Our target is a DUF3870 domain-containing protein from a Bacillota bacterium: MPVGGRRVKTYYIVGDAQVASNNPIQQQYGAFFVGLEVNVHGHIIEASCNAILPLTRDFVRRLLVGRNINDIEEICADVDRYYHGSSQRTIIVALKDAHKKYSSKIASQREN

Our starting binder is a nanobody, numbered sequentially like the target: EVQLVESGGGLVQAGGSLRLSCVASGIDLDDRNLAWYRQPPGNERDWVATINPFAATYADSVKGRFTVSRDNAKNTLYLQMNSLEPEDTATYYCWDFDSKIWGQGTLVTVSS

Predicted complex (target, then binder):
Amino acid sequence: MPVGGRRVKTYYIVGDAQVASNNPIQQQYGAFFVGLEVNVHGHIIEASCNAILPLTRDFVRRLLVGRNINDIEEICADVDRYYHGSSQRTIIVALKDAHKKYSSKIASQREN
Amino acid sequence: EVQLVESGGGLVQAGGSLRLSCVASGIDLDDRNLAWYRQPPGNERDWVATINPFAATYADSVKGRFTVSRDNAKNTLYLQMNSLEPEDTATYYCWDFDSKIWGQGTLVTVSS
């Protein structure tokens, strides 16, 4: 998040998941991706994904922006509760992959 | 055109409570991802809480003490702050993730 003229340090991570063979995402991309701009503490500044439908992309963005990736179980519970489409599990897998990447590559850079 | 105006800050004793308000004009707050941030004196702006259409989420340092809410009829975002501690002293800002607009801030000072 910019504050005045100074940029807050953020990182871009991508969580991915393999999609079913007859899913339109796989026919075009081969996998489902969720991209997150996060700070060192896991706060999500922006989010995007490669879902075909604009409404699905907006849903994923609204679910994620402003949350913390460390709250992955609560985020995934909301996908389970509110997303009723064939890609439900795929979205959850991609989000858990993003959390794993955040934990292993970014969280360790916090100063004590 | 788009404005966010925070109010409700002031001086309060440790253990006390305050409710902050953020009134929006030029946008409708309904279904938006909105957040409160705070900037302690001499420090960077830190995330406090986010509300989106699905959930409210909080920084670890404020969980159980602060509650974010919105009143769509009044186009207002609230932050209820209970059990205030001196470490909560900061200028508090509201933020709209879609328009990327900050308010002017409202100062909260918590005395011991």

Every structure and outcome we discuss is a computational prediction, and none is measured in an assay.

## D to E at position 31

Changing D to E at position 31, in the binder's CDR1, is predicted to leave binding essentially unchanged. D31 hydrogen-bonds to target R62 through its backbone, and E31 does the same. A longer side chain presumably adds little to a backbone contact. The starting design remains our baseline.

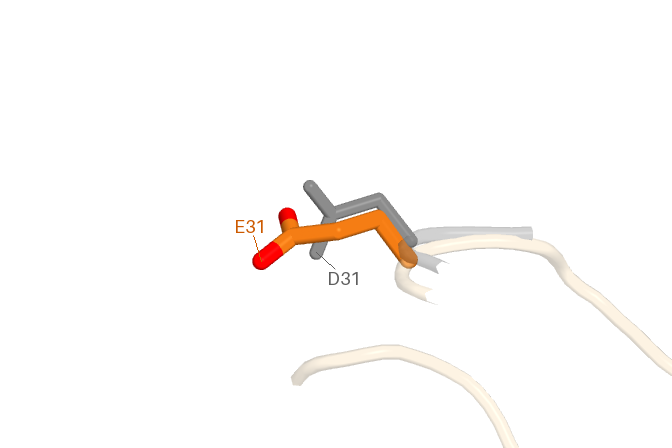
D to E at position 31, with the old side chain gray, the new one orange, and no target residue (otherwise blue) close enough to draw. Dashes in these pictures mark polar contacts in a single prediction; the text counts only contacts that most of the models share.

## N to D at position 33

We drop the mutant with N to D at position 33, also in CDR1: it is predicted to bind far worse. N33 rests against target R62 and hydrogen-bonds to the backbone of R62 and V65. With aspartate, the binder cannot be placed reliably. One plausible reason is that asparagine's side chain can donate hydrogen bonds to backbone carbonyls, while a carboxylate cannot.

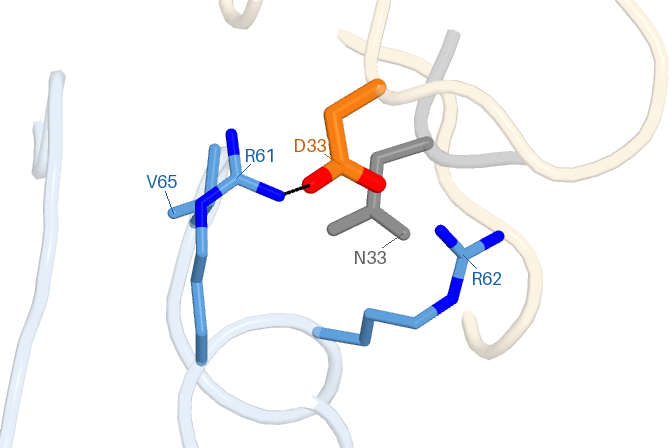
N to D at position 33, with target R61, R62 and V65.

## F to D at position 54

Relative to the baseline, F to D at position 54, in CDR2, is expected to bind far worse. The original ring nestles among target F59, R62, L63 and Y82, while the mutant has no convincing bound arrangement. A small, charged group probably suits this largely hydrophobic patch poorly.

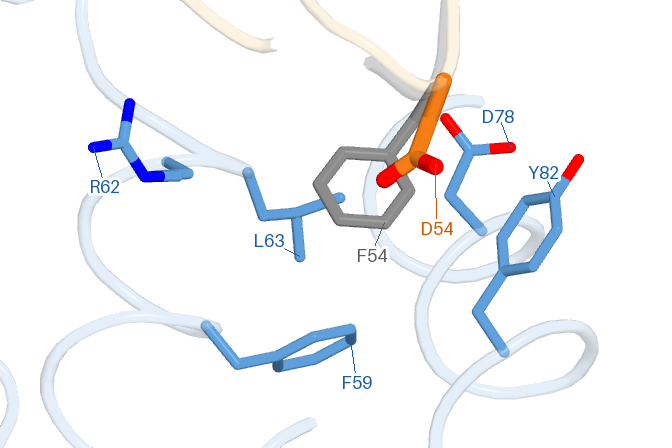
F to D at position 54, laid onto the baseline's pose, with target F59, R62, L63 and Y82.

## T to I at position 57

Predicted affinity stays about the same with T to I at position 57, in CDR2. Both side chains lie against target R67. Both are branched at the beta carbon, so shape may matter more here than threonine's hydroxyl. We keep threonine.

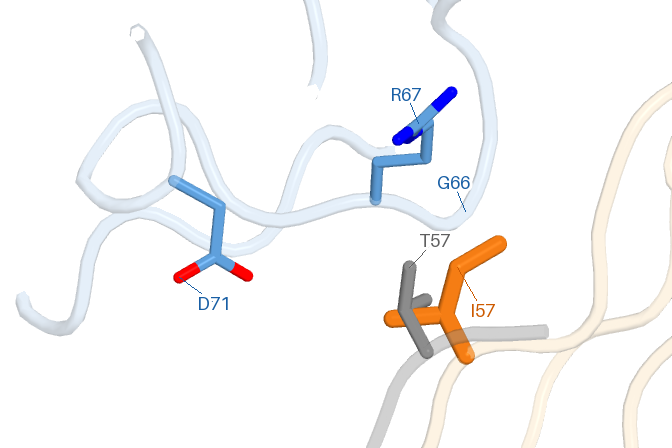
T to I at position 57, with target G66, R67 and D71.

## D to S at position 98

After D to S at position 98, in CDR3, the nanobody is expected to bind more loosely. D98 forms salt bridges with target R61 and R62, whereas serine finds no lasting partner. Binder T57 also leaves target R67. Losing the negative charge beside those arginines is the likely cost, so aspartate stays.

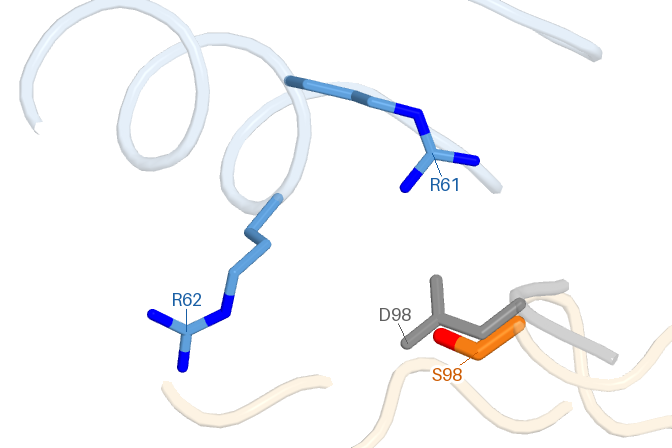
D to S at position 98, with target R61 and R62.

## F to M at position 54

Back in CDR2, F to M at position 54 weakens predicted binding. Methionine still reaches target F59, L63 and Y82, but loses R62. The penalty is milder than with aspartate, which suggests that hydrophobicity does part of the job and the broad, flat ring adds more.

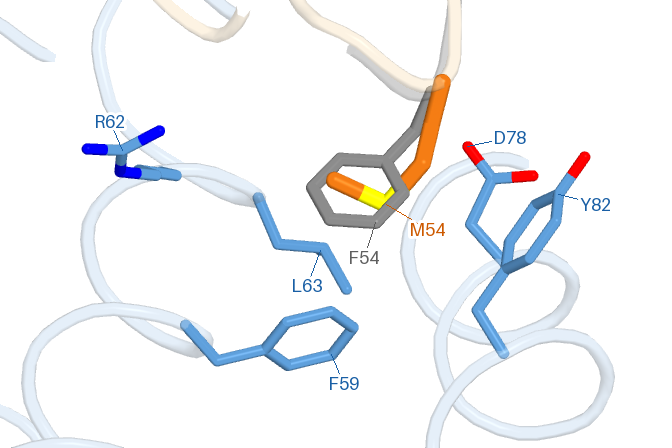
F to M at position 54, with target F59, R62, L63 and Y82.

## W to L at position 95

The mutant with W to L at position 95, in CDR3, is set aside, because its computed binding is worse. Tryptophan leans on target M1, while the smaller leucine makes no consistent contact. Notice that the effect spreads: binder D98 also loses its salt bridge to target R62.

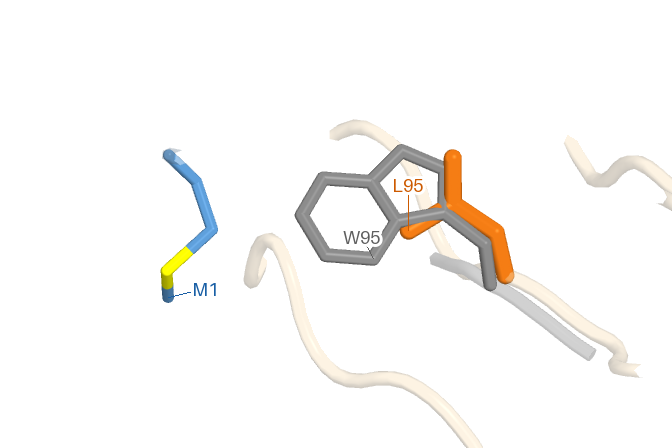
W to L at position 95, with target M1.

## F to G at position 97

Compared with the baseline, F to G at position 97 is predicted to bind worse. This CDR3 ring covers target V65 and G66; glycine only grazes R61 and V65. The binder shifts, bringing its W47 against target N68 and its W95 against target I45 and V65, while its D98 loses target R62. The new contacts apparently fail to cover the losses.

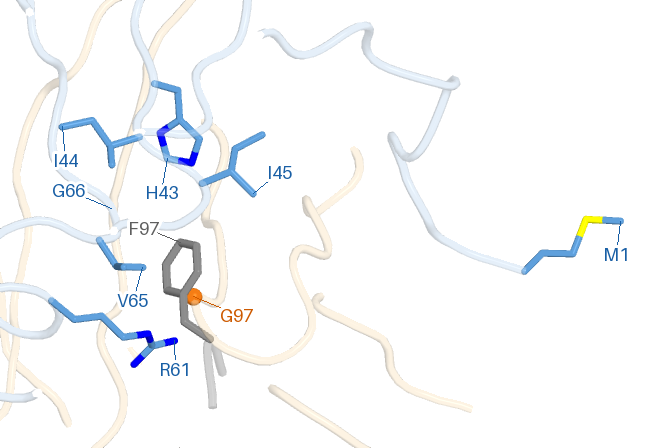
F to G at position 97, with target residues including I45, R61, V65 and G66.

## R to T at position 32

Computed affinity holds roughly steady with R to T at position 32, in CDR1. Either residue only brushes target R62. You might expect removing a like charge to help, but the arginines seem to interact too little for that. The baseline stands.

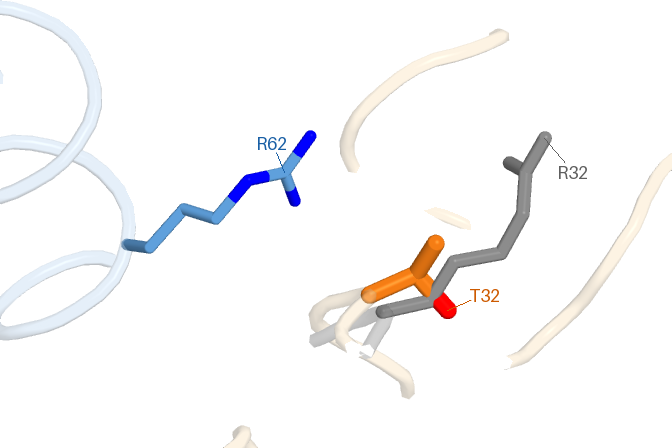
R to T at position 32, with target R62.

## A to L at position 55

After A to L at position 55, in CDR2, the nanobody is predicted to bind tighter. Alanine scarcely reaches target R67 and D78, whereas leucine settles against both, plausibly filling spare room. Even charged residues offer carbon atoms for packing. Elsewhere, binder P53 meets target R62, although binder N52 loses its hydrogen bond to target L63's backbone and binder T57 leaves target R67. This mutant becomes our baseline.

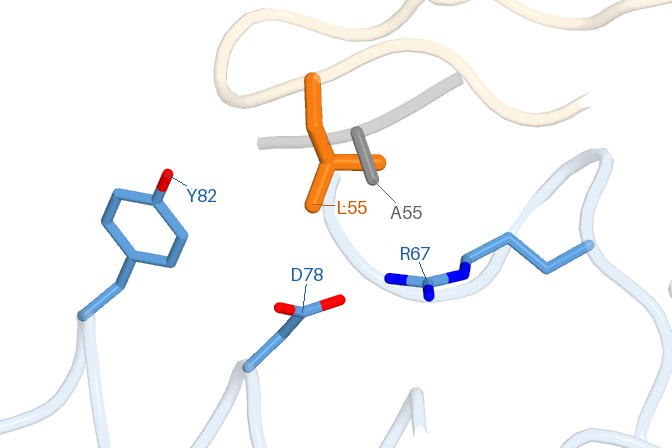
A to L at position 55, with target R67, D78 and Y82.

## D to Y at position 31

Returning to CDR1, D to Y at position 31 strengthens predicted binding. The backbone hydrogen bond to target R62 gives way to packing against that arginine, and binder F97 loses a backbone hydrogen bond to target R61. An aromatic face can pair well with arginine, which may be what aspartate and glutamate lack here. We carry Y31 forward alongside L55.

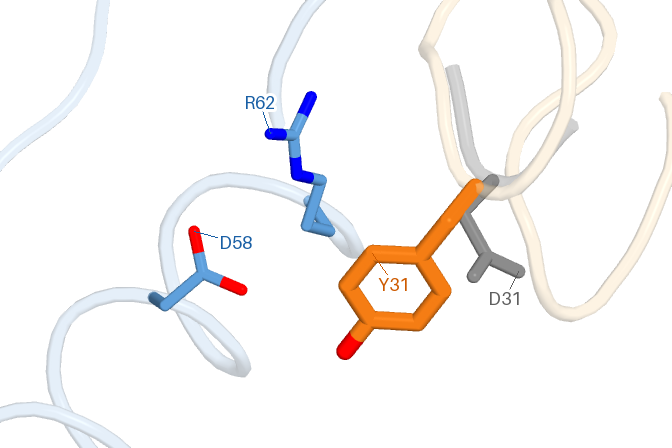
D to Y at position 31, with target D58 and R62.

## N to L at position 33

We discard the mutant with N to L at position 33, whose modelled binding is far worse. Leucine touches target R61, R62 and V65, but cannot make asparagine's hydrogen bonds to the backbone. The binder shifts, and its Y37, T50 and F54 lose hydrogen bonds to target H43, G66 and Y82, respectively, although its L55 and T57 gain contacts. Together with the aspartate result, this points to a need for a hydrogen-bond donor.

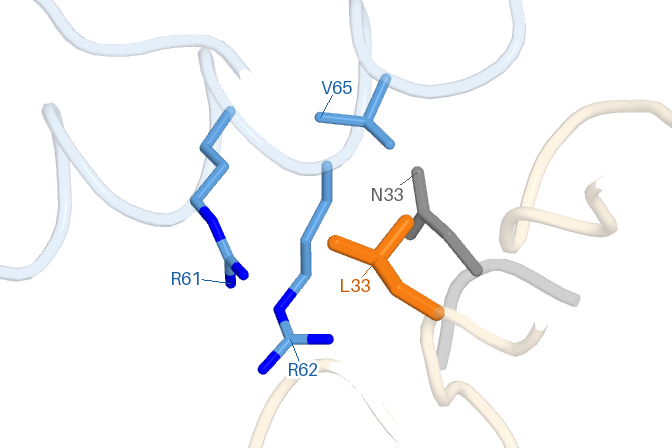
N to L at position 33, with target R61, R62 and V65.

## D to E at position 98

Against the baseline, D to E at position 98 is expected to bind far worse. Glutamate keeps the salt bridge to target R62 but loses R61. In CDR2, F54 loses its backbone hydrogen bond to target Y82, and L55 trades target D78 for R67. The charge is identical, so the extra length probably spoils the geometry.

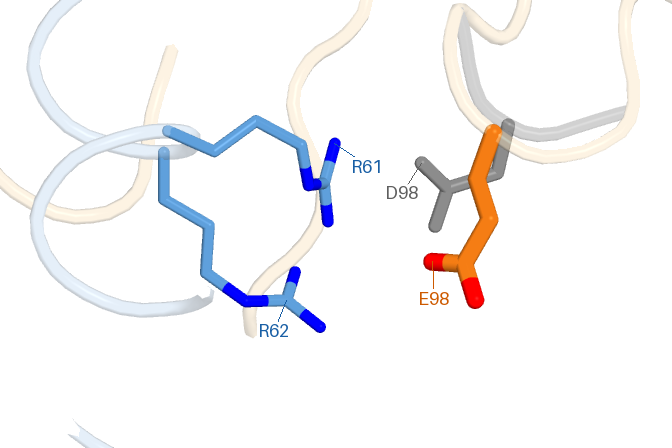
D to E at position 98, with target R61 and R62.

## W to R at position 95

Predicted affinity goes down with W to R at position 95. In this baseline, tryptophan has no persistent contact with the target, and arginine has none either, so the contacts do not explain the result. Since leucine also does worse, tryptophan may help support CDR3 itself.

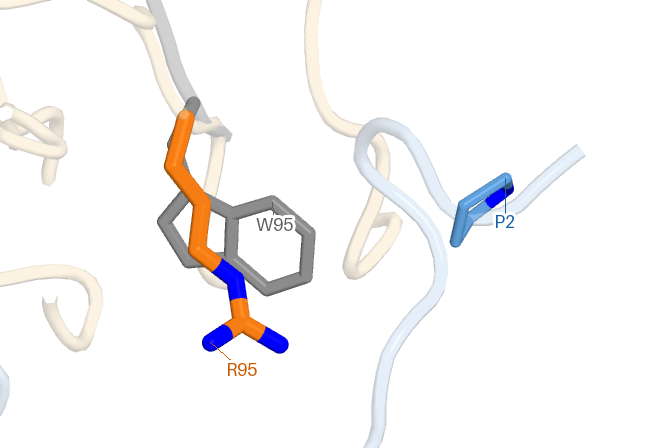
W to R at position 95, with target P2.

## D to Y at position 98

After D to Y at position 98, the nanobody is predicted to bind far more loosely. The salt bridges to target R61 and R62 vanish, leaving a glancing touch on R61, and binder F54 loses its backbone hydrogen bond to target Y82. Serine also removes the charge, so tyrosine's bulk may account for the larger penalty.

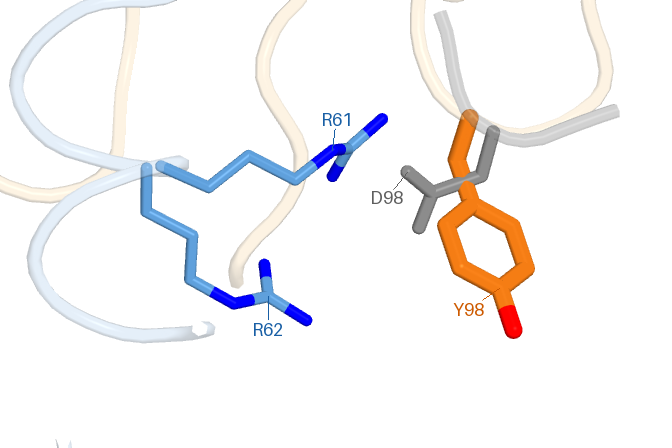
D to Y at position 98, with target R61 and R62.

## F to Y at position 97

The mutant with F to Y at position 97 shows no real gain or loss in predicted binding. The ring still covers target V65 and G66, and tyrosine adds a hydrogen bond to target H43. Meanwhile, binder F54's backbone bond to target Y82 disappears, perhaps offsetting it. We keep phenylalanine.

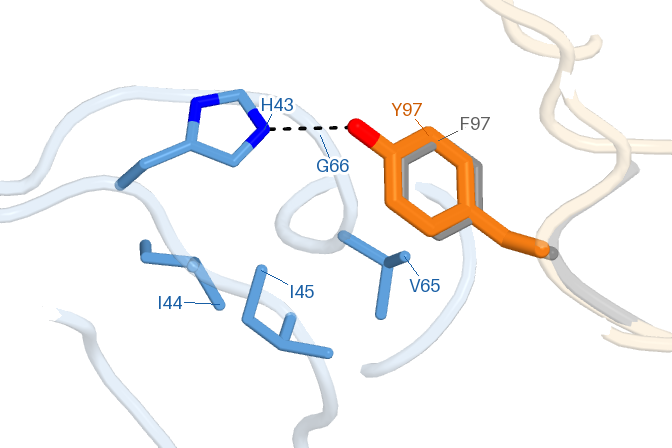
F to Y at position 97, with target H43, V65 and G66.

## K to V at position 100

Relative to the baseline, K to V at position 100, in CDR3, is predicted to bind worse. Lysine forms a salt bridge with target E46. Valine is short and uncharged and holds no stable contact, so the missing charge pair is the simplest explanation.

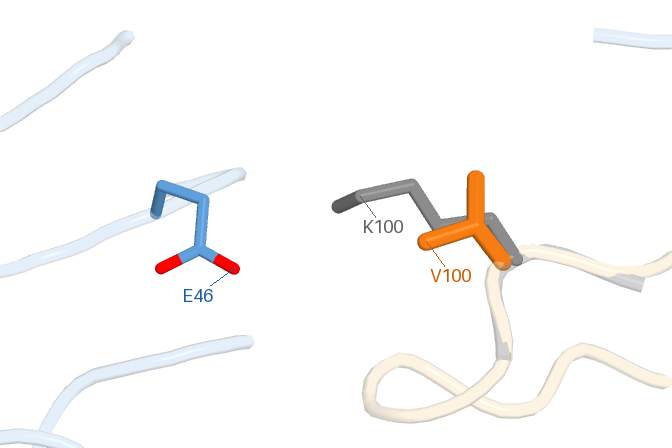
K to V at position 100, with target E46.

## P to W at position 53

Computed affinity falls sharply with P to W at position 53, in CDR2. Proline sits against target R62, and tryptophan extends to F59 and L63 as well. But binder F54 loses its packing with target R62 and its backbone bond to Y82, and binder D98 loses its bridge to R62. The large ring seems to gain contacts at other residues' expense, and removing proline may also alter the loop.

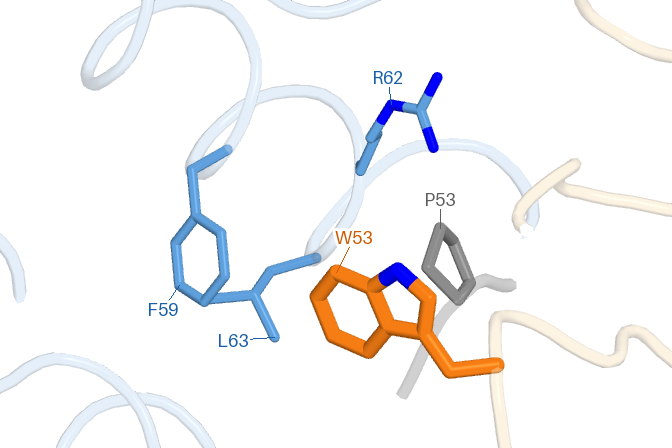
P to W at position 53, with target F59, R62 and L63.

## What the predictions favor

Our best design combines A to L at position 55 with D to Y at position 31. It is predicted to bind better than the start, with moderate confidence in the modelled interface.

Here is its sequence: EVQLVESGGGLVQAGGSLRLSCVASGIDLDYRNLAWYRQPPGNERDWVATINPFLATYADSVKGRFTVSRDNAKNTLYLQMNSLEPEDTATYYCWDFDSKIWGQGTLVTVSS

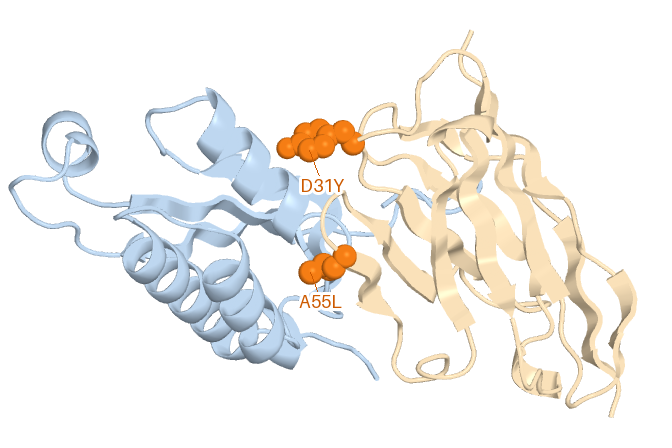
The final complex, with the target pale blue, the binder pale orange, and binder Y31 and L55 as orange spheres.

So what does this target want? Much of the modelled interface centers on its stretch from R61 to G66. There, the predictions favor a binder with a hydrogen-bonding asparagine at 33, a short, acidic aspartate at 98, and aromatic rings at 31 and 97. They also favor phenylalanine at 54 against target F59, L63 and Y82, leucine at 55 against target D78, and lysine at 100 opposite target E46. Tryptophan at binder position 95 is worth keeping, though its role is unclear.

Binder positions 32 and 57 tolerate the mutations tried. The predictions argue against losing the amide at 33, removing the rings at 54 or 97, crowding position 53, neutralizing position 100, or changing either the charge or the length of the side chain at 98.